# Mutations in a minibinder against BamD

The target is the outer membrane protein assembly factor BamD from Blattabacterium cuenoti.

Target sequence: MLLESCFLFTGKKNVLTEGLNESKEEEDLFKSGKEYYNSSLSYNLDQEKTDIAINKLNQFIKNYPNSPKVKEVYDLLNNLFFKIERKNYCIADSYFLMGRYQASLIYFQNLIKNFPRSIFKEKVLYKICVSQYKLRRKKDFFNSYYEYLKHFKFHSNSKKLKILYKKLEKL

Starting minibinder sequence: MPRILRFEDFTPEQQAEIRSGLEEVIDALDRGESAVAGLSEEYGAPGLSDESPDERTAADVAVVAFLARLLREARRQ

Predicted structure:
Amino acid sequence: MLLESCFLFTGKKNVLTEGLNESKEEEDLFKSGKEYYNSSLSYNLDQEKTDIAINKLNQFIKNYPNSPKVKEVYDLLNNLFFKIERKNYCIADSYFLMGRYQASLIYFQNLIKNFPRSIFKEKVLYKICVSQYKLRRKKDFFNSYYEYLKHFKFHSNSKKLKILYKKLEKL
Amino acid sequence: MPRILRFEDFTPEQQAEIRSGLEEVIDALDRGESAVAGLSEEYGAPGLSDESPDERTAADVAVVAFLARLLREARRQ
Repeated sequence: MLLESCFLFTGKKNVLTEGLNESKEEEDLFKSGKEYYNSSLSYNLDQEKTDIAINKLNQFIKNYPNSPKVKEVYDLLNNLFFKIERKNYCIADSYFLMGRYQASLIYFQNLIKNFPRSIFKEKVLYKICVSQYKLRRKKDFFNSYYEYLKHFKFHSNSKKLKILYKKLEKL
Repeated sequence: MPRILRFEDFTPEQQAEIRSGLEEVIDALDRGESAVAGLSEEYGAPGLSDESPDERTAADVAVVAFLARLLREARRQ
């Protein structure tokens, strides 16, 4: 066999897929959503193609909730959401590293709003506090510092924030 | 629905502030300075200057890569 029919599950899976009563409309929507997903990965997560892919994949779940492809569609969506989360963090952190604290705040606060259980949560809340300190926003810093302590009281960065807190308290 | 915020989502005043920051980073790099060390000292508080030399070098690389991406996007207009 010259071709990669070593596609281990192709024979059985293709028979099962073809035996399931899929409409052409269902298959076309799945194929289109997956094509835009693949296209969105080019050039470091293309925003326009990512939006189209999310819309098509959500439409697939809404229109065909009992399709055997629903699990794969959820996996694609979860992958896109993680890539959006990570890219947002990297953009926000780039502005933070450049000392553009207002821009970094907008990105960091939007990230926590969209991903309240983000894997970056400690770093984001810490850098929100530092950004507000750098911008001399005393009230906002105190509010964010107390929010940080609710989650990360014993993290090493809490000591760094306490130093900033004491400096602002004297002002 | 989660989305990536874009430069166009900022107000004109914020956009101007961001452009000014990019110019400052370019000027620092032209002088052979760290892209991140000078900026963190501008505000007189603990920050990137407390990081190890390895972390500061990684931050400089990340900033340069981000700037290169922004410049490439600007040229596509």

All structures and binding effects described here are computed predictions, not measurements.

## P2A+R6Y+Y43F+A45L

This variant is predicted to bind worse than the starting design. All four mutations lie in binder loops. P2 originally packs against target F81 and F115, and binder Y43 against target K134, while R6 and A45 only graze the target. The variant has no reliable bound model, and the loss cannot be assigned to one mutation.

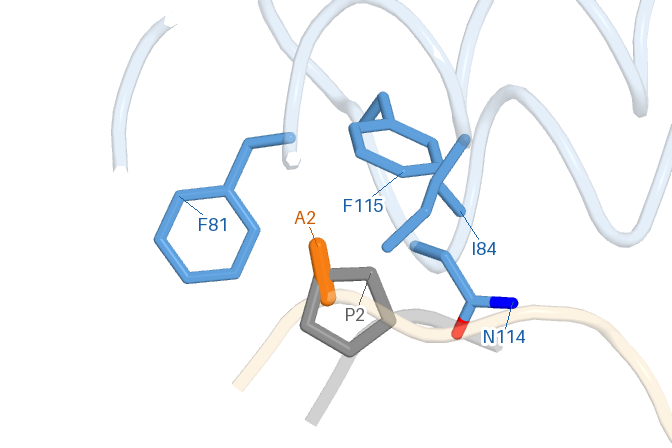
P2A near target F81 and F115, with the old side chain gray, the new one orange and target residues blue. Each close-up shows one of several predicted models, with close polar atoms joined by dashes; the text counts only contacts that most of the models share.

## F10M

F10M brings a predicted loss. The binder's loop phenylalanine rests on target A103, I106 and Y107, whereas the methionine variant cannot be placed with confidence. This hydrophobic patch may need a broad, rigid ring more than a flexible chain.

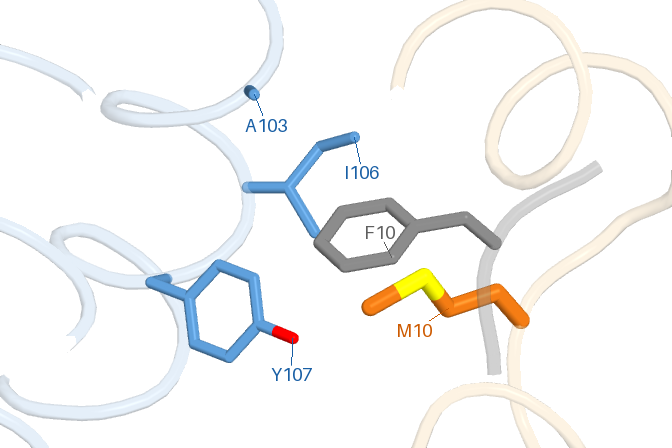
F10M beside target A103, I106 and Y107.

## L48Q

L48Q is predicted to be damaging, so the starting design remains the running best. Binder L48, in a loop, only brushes target F96, and the variant's placement is uncertain. So marginal a contact does not explain the loss.

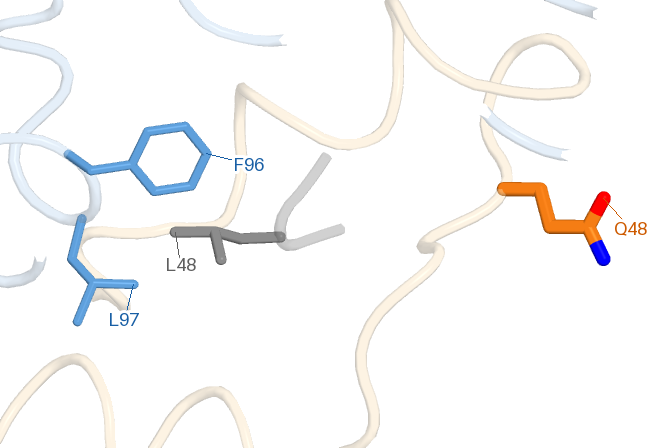
L48Q near target F96 and L97, with the variant laid onto the earlier pose.

## L5I+D27E+E51L+R69E

This combination is predicted to bind better and becomes the running best. Binder loop residue 5 keeps its packing on target Y107 and N110 but loses the I106 contact and a backbone hydrogen bond to Y107. Positions 27 and 51 make no lasting target contact. In the binder's second helix, R69 lies close to the positive target K87, whereas E69 packs against target N44. Relief of charge repulsion is a plausible cause, although no mutation is isolated.

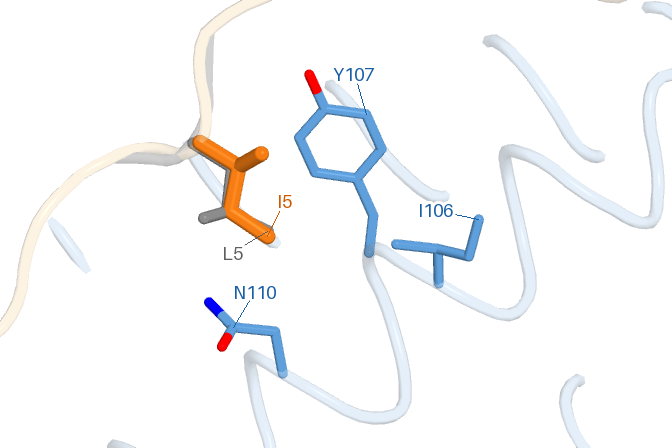
L5I beside target I106, Y107 and N110.

## E69N

E69N leaves predicted binding about the same and is not kept. Asparagine makes only glancing contact with target Y43 and N44, in place of glutamate's packing on N44. A negative charge therefore seems unnecessary here; losing the arginine may be what matters.

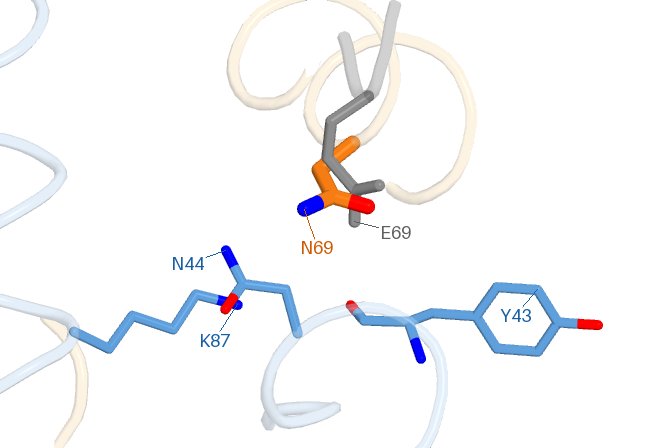
E69N near target Y43, N44 and K87.

## P2A+E24S+E41L+E69R

A large predicted loss follows these mutations, with no dependable bound structure. They remove the binder proline that packs on target F81 and F115, the first-helix salt bridge from E24 to target R100, and a loop glutamate that skims target K134. They also restore arginine at 69. Less negative charge probably suits this basic surface poorly, but the contributions cannot be separated.

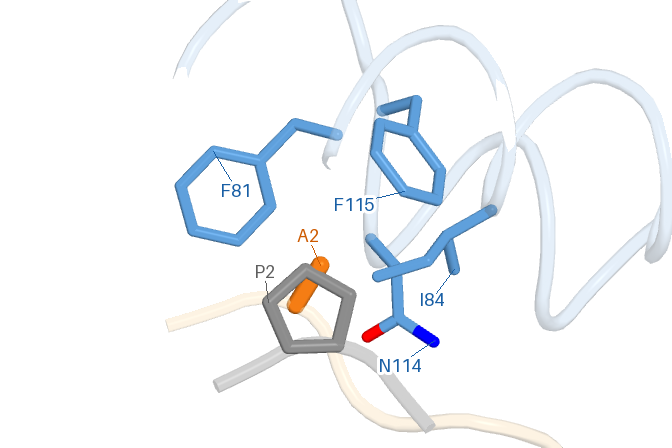
P2A beside target F81, I84 and F115.

## A45L

On its own, A45L is predicted to bind worse. In the running best, this binder loop alanine fits against target Y133, K134 and L164. The leucine variant yields no convincing complex, perhaps because the site has room only for a small side chain.

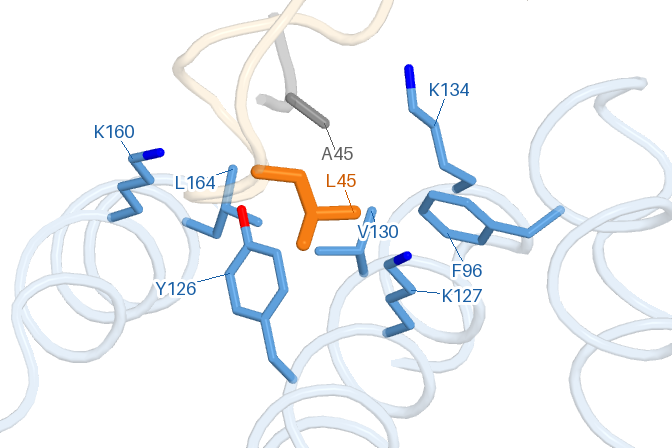
A45L near target V130, K134 and L164, with the variant laid onto the earlier pose.

## Y43F

Y43F is predicted to be tolerated, without advantage, and is set aside. The binder's loop tyrosine packs on target Y133 and R136 and has a backbone hydrogen bond to Y133. Phenylalanine replaces these contacts with a backbone hydrogen bond to target K167, suggesting that the loop can settle in different ways and does not need the hydroxyl.

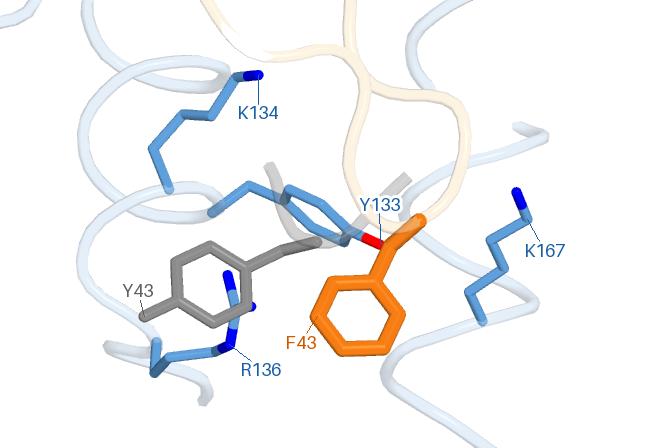
Binder Y43F near target Y133, R136 and K167.

## S20A+Y43E

The pair gives a predicted gain and is carried forward. Binder position 20, in the first helix, has no persistent target contact as either residue. E43 exchanges the tyrosine's contacts for packing on target I163 and a backbone hydrogen bond to K167, and neighbouring binder E42 gains a salt bridge to that lysine. Binder I18 and E24 add packing on target Y107 and R100, respectively, while A59 leaves target L97. A more acidic loop may complement the nearby lysines, although alanine could also help by stabilizing the helix.

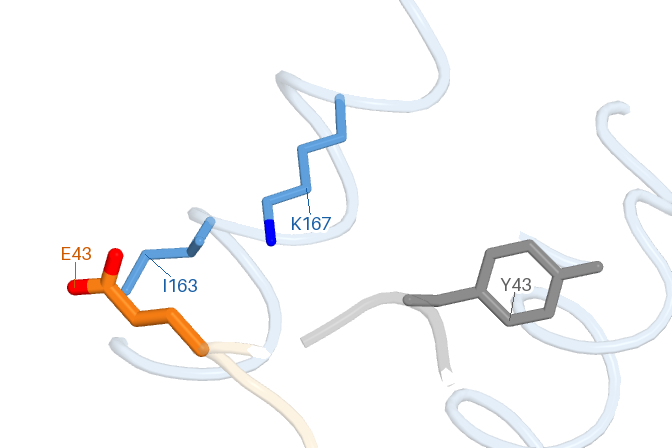
Binder Y43E beside target I163 and K167, with the old binder laid onto the new pose.

## F66T

Predicted binding is essentially unchanged by F66T, which is not adopted. From the binder's second helix, F66 covers target I91, S94, Y95 and M98, whereas threonine reaches only S94. The contacts do not explain why so much packing is dispensable.

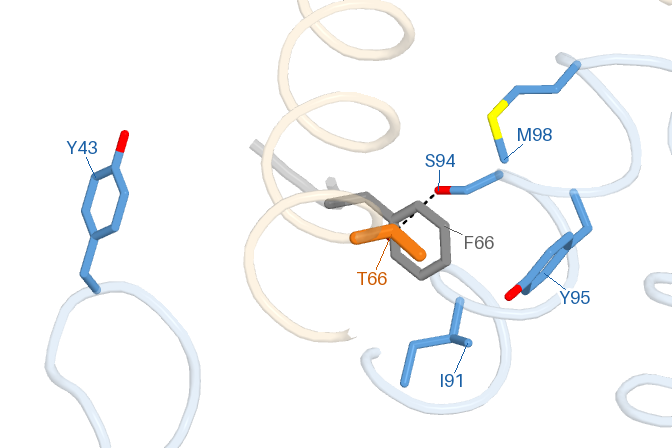
F66T facing target I91, S94, Y95 and M98.

## I5L

This reversion is predicted to be neutral, and isoleucine stays. Both binder residues pack on target Y107 and N110. With leucine, the backbone hydrogen bond moves from target N88 to Y107, packing on N88 disappears, and binder I18 loses Y107. Either isomer seems to fit, making L5I an unlikely source of the earlier predicted gain.

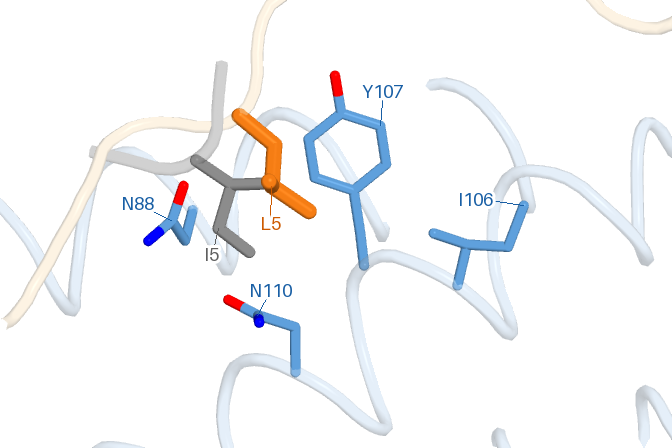
I5L beside target N88, Y107 and N110.

## E42I+F66I

Together these mutations are predicted to bind far worse. Binder E42 hydrogen-bonds to and packs on target Y133 and forms salt bridges with K134 and K167; isoleucine offers only packing on V130 and K134. Binder E43 trades its backbone hydrogen bond to K167 for a salt bridge, and I66 retains only target I91. Since F66T is tolerated, losing the polar network of E42 is the likelier cause, though neither mutation is tested alone.

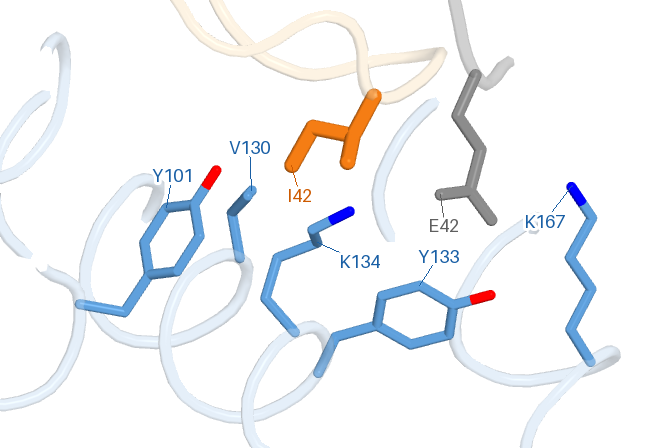
E42I near target V130, Y133, K134 and K167.

## R3I+F10S+E42L+G44Y

This set is predicted to be severely damaging, and its bound arrangement is unresolved. In the running best's loops, R3 and G44 make backbone hydrogen bonds to target N88 and Y126, respectively, F10 packs on target I106 and Y107, and E42 pairs with the target lysines. Losing the ring and the charge fits the earlier results, and tyrosine may crowd the glycine site, but no single cause is established.

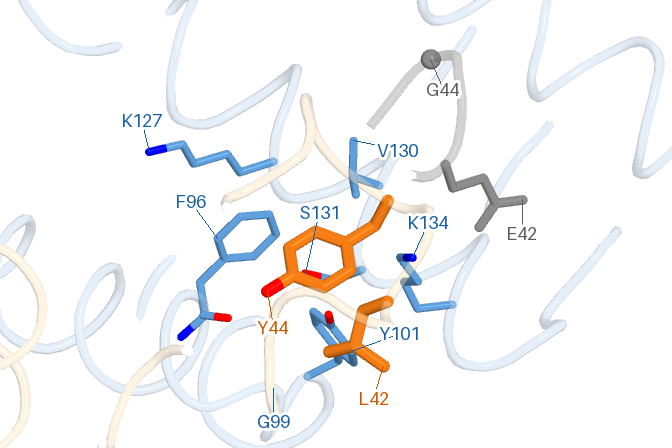
G44Y and E42L near target Y101, V130 and K134, with the variant laid onto the earlier pose.

## V36L

V36L is predicted to be advantageous and enters the running best. The binder's loop valine packs on target L97, yet the larger leucine hardly reaches it. Elsewhere, binder E69 gains a hydrogen bond to target N44. Local contacts do not account for the result, which may reflect a small shift of the binder.

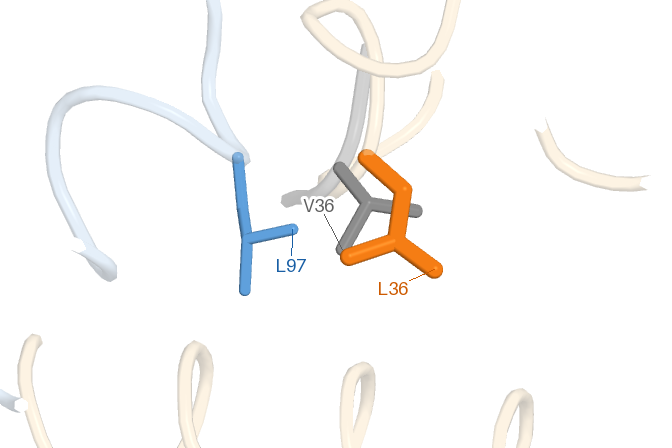
V36L beside target L97.

## V25Y

With V25Y, the design is predicted to bind better, and the mutation is retained. Both residues pack from the binder's first helix onto target M98 and R100. Tyrosine's ring may cover the methionine more fully and lie favorably against the arginine. Binder I4 gains packing on target K87, while E24 and L67 lose theirs on target R100 and M98, respectively.

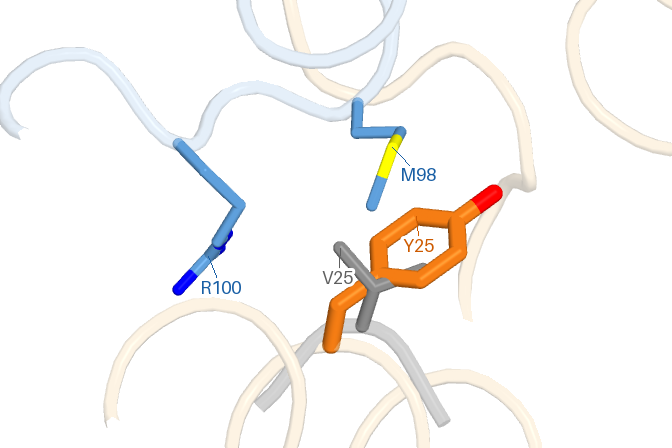
V25Y beside target M98 and R100.

## The final design and the target's preferences

The best design overall carries L5I+S20A+V25Y+D27E+V36L+Y43E+E51L+R69E. It has a confidently modelled interface and is predicted to bind far better than the starting design.

Final sequence: MPRIIRFEDFTPEQQAEIRAGLEEYIEALDRGESALAGLSEEEGAPGLSDLSPDERTAADVAVVAFLAELLREARRQ

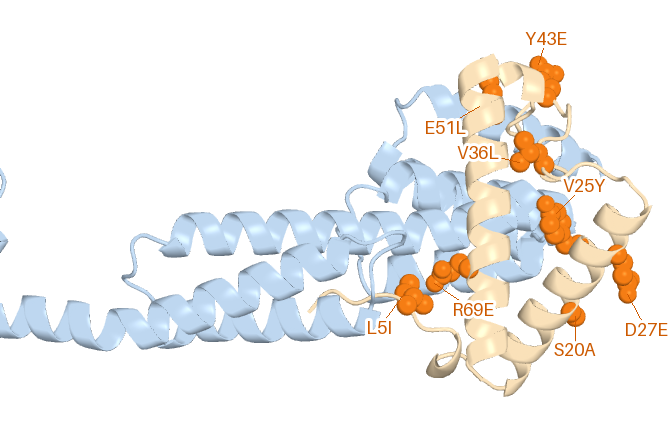
The final complex, with the target pale blue, the binder pale orange and side chains that differ from the start as orange spheres.

The predictions favor hydrophobic packing around target I106 and Y107, supplied by phenylalanine at binder position 10, isoleucine or leucine at 5, and I18. Against target M98 and R100, they favor tyrosine at 25. Binder P2, on target F81 and F115, and E24, paired with target R100, appear worth keeping, although neither is tested alone. Binder F66 packs widely, but threonine serves about as well.

Near target Y133, K134 and K167, the predictions favor an acidic binder loop, with glutamate at 42 and probably 43, followed by the small G44 and A45. Leucine is preferred at 36 and 48, for reasons the contacts leave open, and glutamate or asparagine suits 69. The changes to avoid are removing the ring at 10, enlarging 45, making 48 polar and, on evidence from combined mutations, making 42 hydrophobic or placing a positive charge beside target K87.